Biochemist: The target is the carrier domain of the non-reducing polyketide synthase VdtA from Byssochlamys spectabilis.

Target sequence: SGTLTEALRIICEQSGVPLAELTDDATFANIGVDSLLALTITSAFVEELDLDVDSSLFMDYPTVADLKRFFDKIN

Starting minibinder: NNFGPEDLPEVIELLKIIYDMIDILIPIFFKLDKDDPEDRVKRKAVLDVVKKTRSVIQNNPTPETLKEAIIEIKEVLKLFQ

Folding the sequences together gives this model.
Amino acid sequence: SGTLTEALRIICEQSGVPLAELTDDATFANIGVDSLLALTITSAFVEELDLDVDSSLFMDYPTVADLKRFFDKIN
Amino acid sequence: NNFGPEDLPEVIELLKIIYDMIDILIPIFFKLDKDDPEDRVKRKAVLDVVKKTRSVIQNNPTPETLKEAIIEIKEVLKLFQ
């Protein structure tokens, strides 16, 4: 979806990881999403995408595939 | 400018302090109302210090730059006293 596309763009921008590395089995821990990065990414999700999330998002949805399912649910 | 092997234990200790302080800020940050003007100022202060701290950590951190980051994080925490 458009919201998922924007979310992945924000992750790439904040993490410095290219979109090609965000495969379905990629874990956010391996991408380098620690508490500092999780705060900045989820803050951007709230402010830019108007999502009701906090930094626990990446604990609840630890892989890119999991995050895609989250965005499927909130459509 | 760069740290040597003898600085590694101090860098690790300072990083632990930083991450502990950020963990205190996280729940406070998400309770702030992004649409309230006073809370927006505090939200910006938190995000600015987090982004600056992350930049320090990623770009050859030293005990000196980590101690400066700790001071800046403490100043932000005072906004919530």
């Amino acid at each position: 979806s458009g919201t998922l596309t924007e979310a992945l763009r924000i992750i790439c921008e904040q993490s410095g990881v290219p979109l090609a590395e965000l495969t379905d089995d990629a874990t956010f821990a391996n991408i380098g999403v620690d508490s500092l990065l999780a705060l900045t990414i989820t803050s951007a999700f709230v402010e830019e995408l108007d999502l009701d999330v906090d930094s626990s998002l990446f604990m609840d949805y630890p892989t890119v595939a999991d995050l895609k399912r989250f965005f499927d649910k909130i459509n | 400018n760069n740290f040597g092997p003898e600085d590694l234990p101090e860098v690790i200790e300072l990083l632990k302090i930083i991450y502990d302080m950020i963990d205190i800020l996280i729940p406070i940050f998400f309770k702030l109302d992004k649409d309230d003007p006073e809370d927006r100022v505090k939200r910006k202060a938190v995000l600015d210090v987090v982004k600056k701290t992350r930049s320090v950590i990623q770009n050859n951190p030293t005990p000196e730059t980590l101690k400066e980051a700790i001071i800046e994080i403490k100043e932000v925490l005072k906004l919530f006293q």

All structures and outcomes here are predictions, and real binding may differ. What does Y19A/R43Y do to the binder?

Structural biologist: This mutant is predicted to bind far more weakly. Binder Tyr19, in helix 1, hydrogen-bonds to target Asp34 and rests against target Leu36, while binder Arg43, in helix 2, forms a salt bridge with target Glu47. Alanine cannot supply that hydroxyl, nor tyrosine that charge. No reliable complex emerges, and either loss could be responsible. The starting design remains the parent sequence.

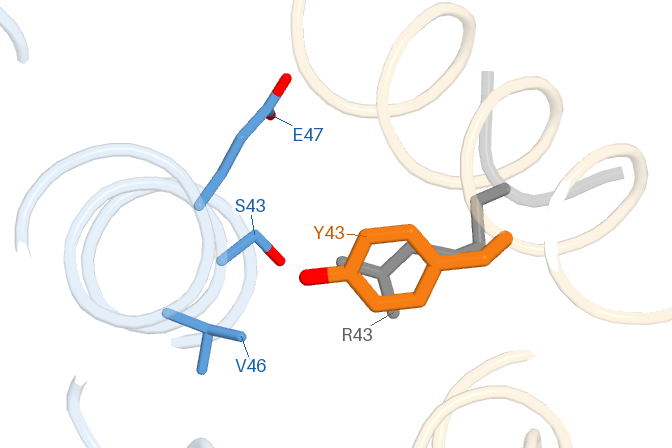
R43Y near target Ser43, Val46 and Glu47, with the old side chain gray, the new one orange and target residues blue. These views use one predicted model apiece and draw its polar contacts as dashes; some don't hold up in repeat predictions, and the text doesn't count them.

Biochemist: What about Y19M/V50Y?

Structural biologist: It is strongly disfavored by the calculation. Binder Val50, in helix 2, lies against target Leu36 and Leu39, where tyrosine may be too bulky. Methionine at binder position 19 is hydrophobic but lacks the hydroxyl that bonds to target Asp34. The mutant's placement is uncertain, so both explanations are inferences.

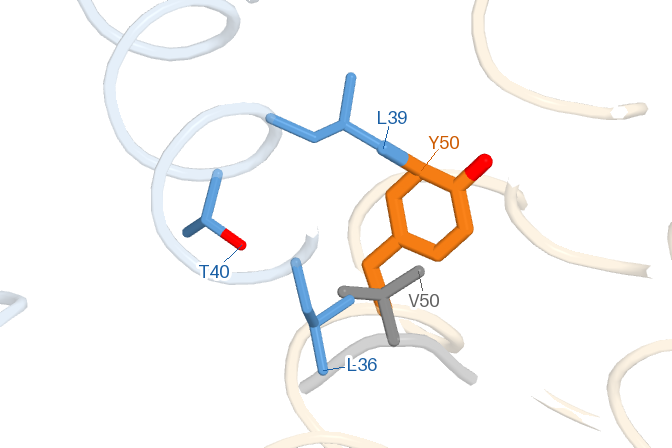
V50Y beside target Leu36, Leu39 and Thr40.

Biochemist: How does I22Y/I26V fare?

Structural biologist: The pair is computed to be unfavorable. In binder helix 1, Tyr22 meets target Leu36 as isoleucine does, and Val26 settles against target Leu39, which the original isoleucine only grazes. Elsewhere, binder Lys51 loses contact with target Thr40. These modest differences do not clearly explain the result.

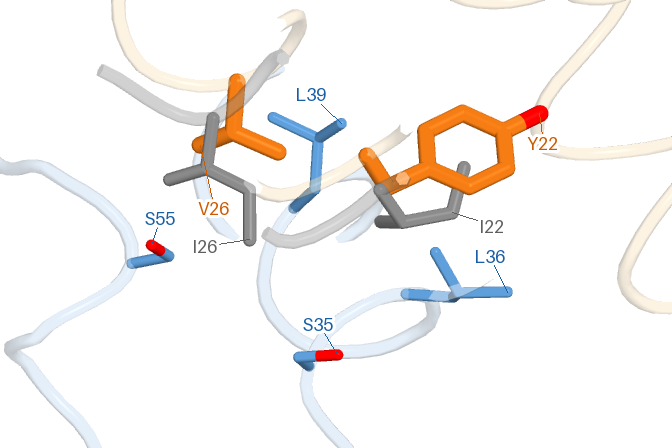
I22Y/I26V with target Ser35, Leu36, Leu39 and Ser55.

Biochemist: And V50A/A69I?

Structural biologist: This mutant is predicted to bind more tightly and becomes the parent sequence. Binder Ala50 only brushes target Leu36, Leu39 and Thr40, and binder Lys51 leaves that threonine. However, binder Asp23 gains a hydrogen bond to target Ser35, and binder Ile26 now fits against target Ser35 and Leu39. A smaller residue at 50 may let helix 1 sit closer. Binder position 69, in helix 3, makes no lasting target contact, but its contribution cannot be separated.

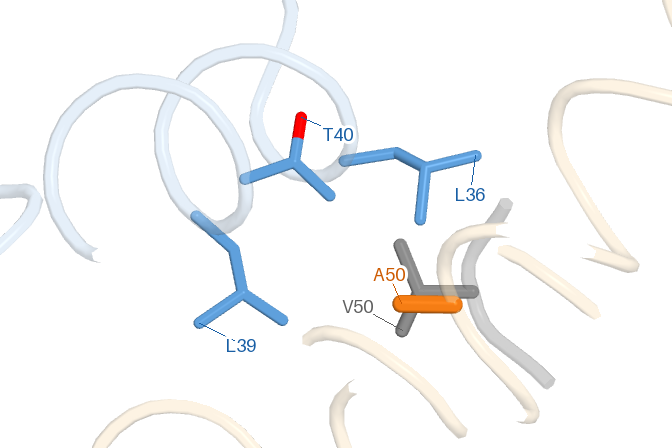
V50A beside target Leu36, Leu39 and Thr40.

Biochemist: What happens with D23S/L47Q/R54V?

Structural biologist: Predicted binding is about the same, so the parent sequence stays. Binder Ser23 gives up the hydrogen bond to target Ser35. In binder helix 2, Gln47 still meets target Ser43, and Val54 keeps arginine's contacts with target Leu36 and Leu37 while losing target Gln14. The retained packing may suffice, although opposing effects could also cancel.

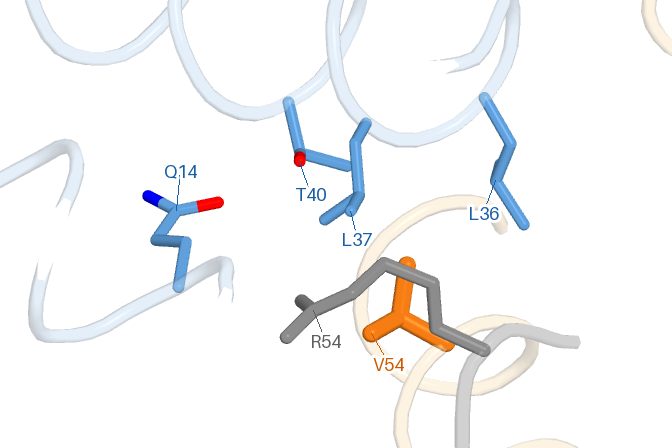
R54V with target Gln14, Leu36, Leu37 and Thr40.

Biochemist: What is the prediction for F30W/Q81D?

Structural biologist: It is strongly favored by the calculation, and both substitutions are carried forward. Binder Phe30, in helix 1, contacts target Leu39, Asp54 and Ser55. Tryptophan keeps these, extends to target Thr42, Ser43 and Val46, and hydrogen-bonds to target Ser55. Its broad ring and NH donor plausibly suit this partly hydrophobic, partly polar patch. The binder's terminal residue 81 has no stable target contact in either form, so tryptophan is the likelier cause, though it is not tested alone.

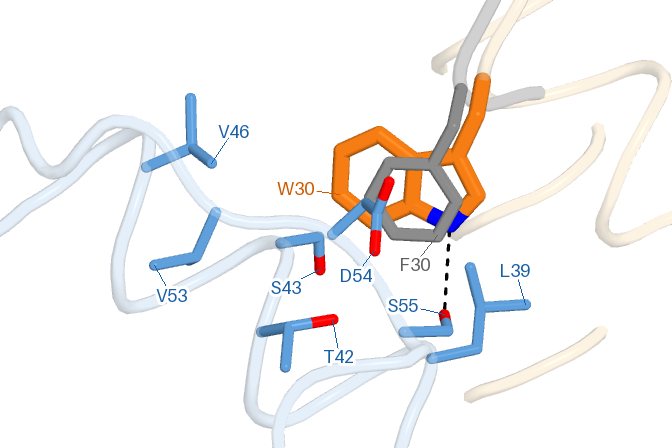
F30W among target Leu39, Thr42, Ser43, Val46, Val53, Asp54 and Ser55.

Biochemist: How about I26V/K34V/R54T?

Structural biologist: That mutant is predicted to bind much more weakly. Binder Val26 keeps target Leu39 but loses target Ser35, and binder loop residue 34 no longer reaches target Val46. In the parent sequence, binder Arg54 hydrogen-bonds to target Gln14 and Thr40 and lies along target Leu36 and Leu37; threonine hardly reaches this surface. Since valine at 54 is tolerated in an earlier mutant, the combined shortening may matter more than losing arginine itself.

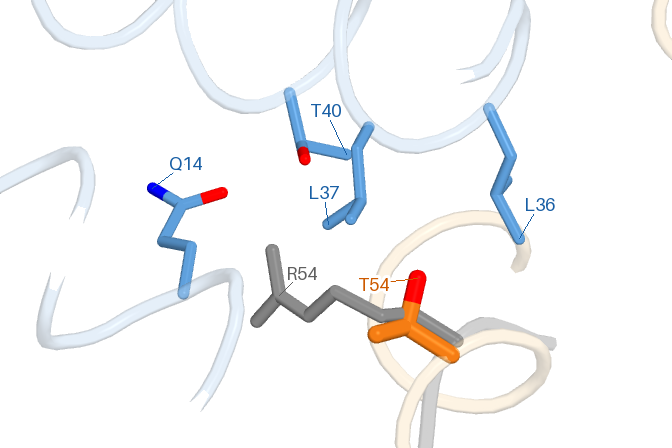
R54T with target Gln14, Leu36, Leu37 and Thr40.

Biochemist: What does I12L/L14Q do?

Structural biologist: It is computed to be roughly neutral and is not kept. Both positions lie in binder helix 1, and neither engages the target consistently before or after substitution, which fits the lack of change.

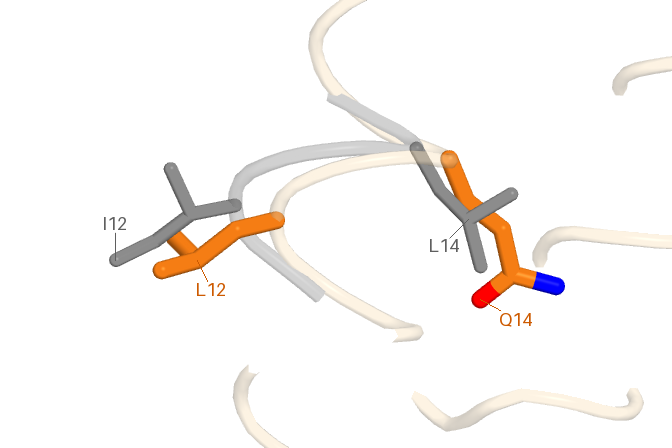
I12L/L14Q, with no target residue near enough to draw.

Biochemist: And I22D/D23T/I26N?

Structural biologist: The calculation strongly disfavors it. Binder Asp22 still touches target Leu36 and adds a hydrogen bond to target Ser35, while binder Thr23 loses its predecessor's bond to that serine. Binder Asn26 trades packing against target Ser35 and Leu39 for a hydrogen bond to target Ser55. Binder Arg40 gains a salt bridge to target Glu47, but binder Arg54 loses its bond to target Gln14 and its contact with target Leu36. The new polar interactions probably fail to repay the lost packing and the cost of shedding water beside leucines.

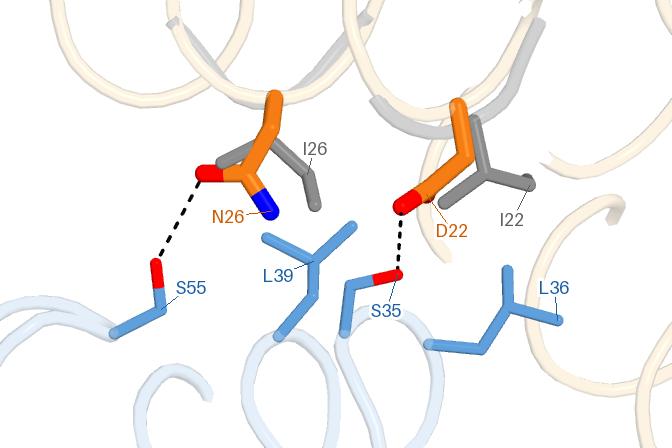
I22D/I26N with target Ser35, Leu36, Leu39 and Ser55.

Biochemist: Where does Y19K/A50Y/Q58V come out?

Structural biologist: It is computed to be highly unfavorable, with no dependable binding arrangement. Lysine at binder position 19 might complement target Asp34, but it removes the ring lying against target Leu36. Binder Tyr50 may crowd target Leu36 and Leu39, and valine cannot replace the hydrogen bond from binder Gln58 to the backbone of target Gln14. The blame cannot be divided among them.

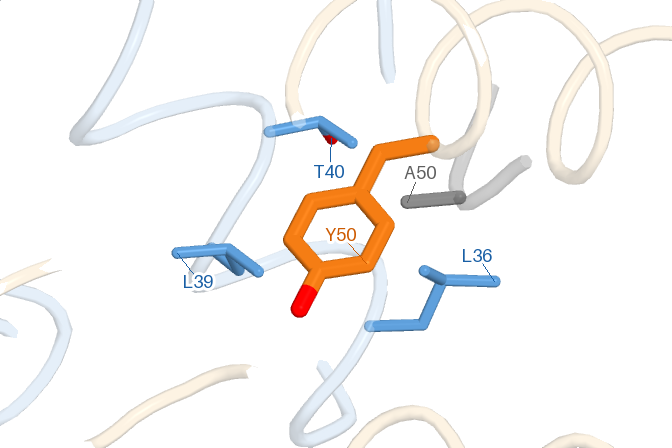
A50Y beside target Leu36, Leu39 and Thr40.

Biochemist: What about V46I/Q58V/P61L?

Structural biologist: This combination is computed to be favorable and becomes the parent sequence. In binder helix 2, residue 46 still only skims target Leu39, and Val58 loses the bond to the backbone of target Gln14. Binder loop residue 61 has no persistent target contact either way. Meanwhile, binder Arg40 gains a salt bridge with target Glu47. Binder Arg54 exchanges its earlier contacts with target Gln14 and Leu36 for hydrogen bonds to the backbone of target Gln14 and Ser15. These indirect changes may explain the gain, but no single substitution can take the credit.

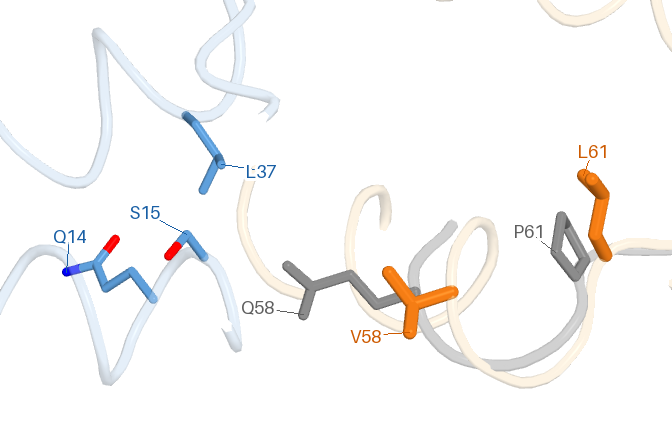
Q58V/P61L with target Gln14, Ser15 and Leu37.

Biochemist: How does I22L/A50L/K51L compare?

Structural biologist: It is predicted to bind far more weakly and cannot be placed confidently on the target. In the parent sequence, binder Ile22 rests on target Leu36, binder Ala50 sits just off target Leu36 and Leu39, and binder Lys51 grazes target Thr40. Leucine might seem suited to this largely hydrophobic area, but it may overfill position 50. The changed branching at 22 or lost charge at 51 could also contribute.

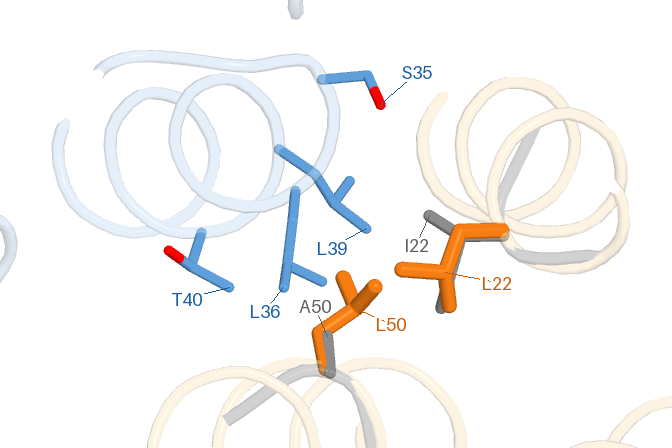
I22L/A50L laid onto the parent sequence's pose, with target Ser35, Leu36, Leu39 and Thr40.

Biochemist: What happens with I26T/W30Y?

Structural biologist: This pair is heavily disfavored by the calculation. Binder Thr26 makes only glancing contact with target Leu39 and Ser55, replacing isoleucine's packing. Binder Tyr30 keeps target Leu39 and Asp54 and hydrogen-bonds to target Thr42 and the backbone of target Ser43, but loses target Val46 and Ser55. The bridge from binder Arg40 to target Glu47 also disappears. New hydrogen bonds again seem a poor exchange for hydrophobic coverage.

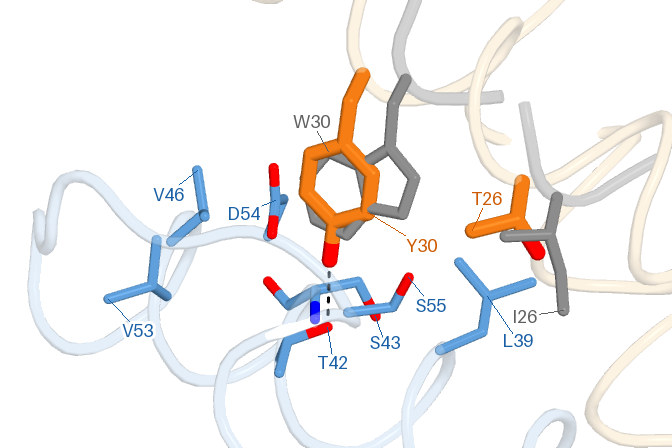
I26T/W30Y among target Leu39, Thr42, Ser43, Val46, Val53, Asp54 and Ser55.

Biochemist: And F29Y/R43N?

Structural biologist: The mutant is computed to be very unfavorable, and its bound position is unresolved. Binder Phe29, in helix 1, lies against target Leu39 and Ser43, where an added hydroxyl may be hard to accommodate. Binder Asn43 is short and neutral, so it cannot preserve arginine's salt bridge to target Glu47. Either or both could account for the decline.

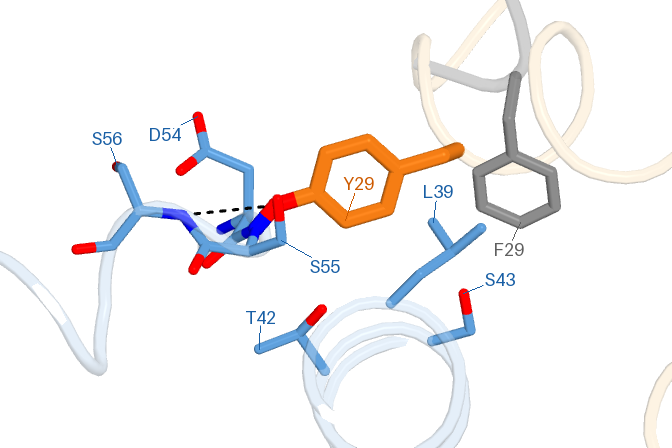
F29Y with target Leu39, Thr42, Ser43, Asp54, Ser55 and Ser56.

Biochemist: What is the prediction for D23S/W30K?

Structural biologist: It is predicted to bind more weakly. Binder Ser23 loses target Ser35, and binder Lys30 retains only target Asp54 from tryptophan's patch. Binder Leu47 gains contact with target Leu39, but binder Ile26, Phe29 and Arg43 lose target Leu39, Ser43 and Glu47, respectively. Because D23S also appears in a neutral mutant, suspicion falls on lysine, whose slender chain probably cannot cover the same surface as the ring.

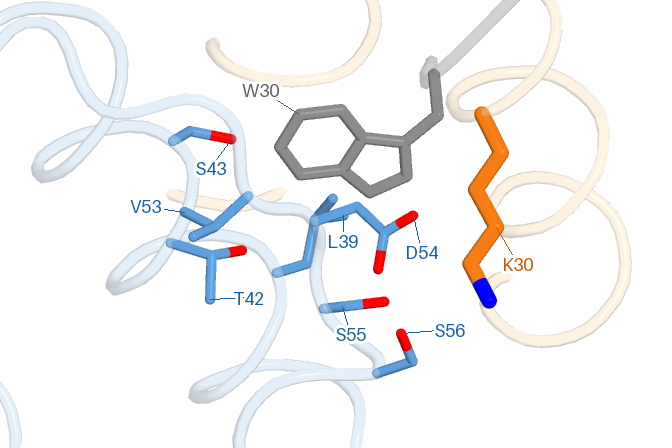
W30K among target Leu39, Thr42, Ser43, Val53, Asp54, Ser55 and Ser56.

Biochemist: How does Y19E/R40N/A50M fare?

Structural biologist: It is strongly disfavored by the calculation. Binder Glu19 loses tyrosine's contacts with target Asp34 and Leu36, and the aspartate may repel it. Binder Asn40, in helix 2, loses the salt bridge to target Glu47. Binder Met50 does press against target Leu36 and Leu39, but that contact either fails to compensate or adds crowding.

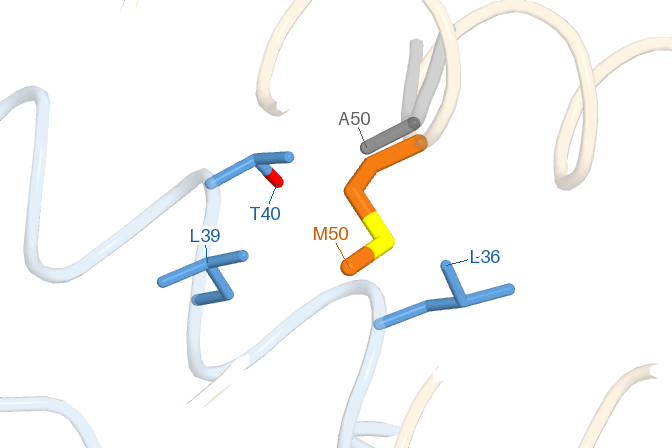
A50M beside target Leu36, Leu39 and Thr40.

Biochemist: Which design is best overall?

Structural biologist: The one carrying F30W/V46I/V50A/Q58V/P61L/A69I/Q81D. It is predicted to bind far more tightly than the starting design, with a confidently modelled interface.

Final sequence: NNFGPEDLPEVIELLKIIYDMIDILIPIFWKLDKDDPEDRVKRKAILDVAKKTRSVIVNNLTPETLKEIIIEIKEVLKLFD

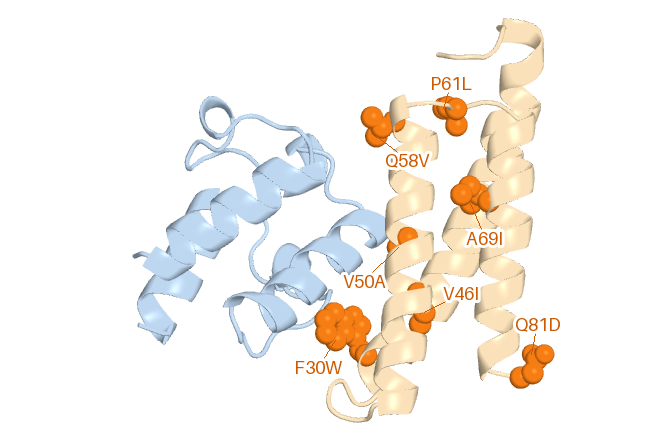
The final complex, with the target pale blue, the binder pale orange and side chains that differ from the start as orange spheres.

Biochemist: What does this target want from a binder?

Structural biologist: The predictions favor hydrophobic coverage of target Leu36 and Leu39 by binder Tyr19, Ile22, Ile26, Phe29 and Trp30, supported by binder Leu47 and Thr53. Aromatic residues that also hydrogen-bond seem to suit the ends of this strip, with binder Tyr19 reaching target Asp34 and binder Trp30 reaching target Ser55. Binder position 50 appears best kept small.

Around that core, the favored design pairs binder Arg40 and Arg43 with target Glu47 and lays binder Lys34 against target Val46. Binder Asp23 and Arg54 add hydrogen bonds but appear more replaceable.

The calculations disfavor mutants that enlarge binder residue 50, make 26 shorter or polar, replace binder Tyr19 or Trp30, or remove the arginines facing target Glu47. Because the substitutions all come in combinations, these preferences for individual positions remain inferences.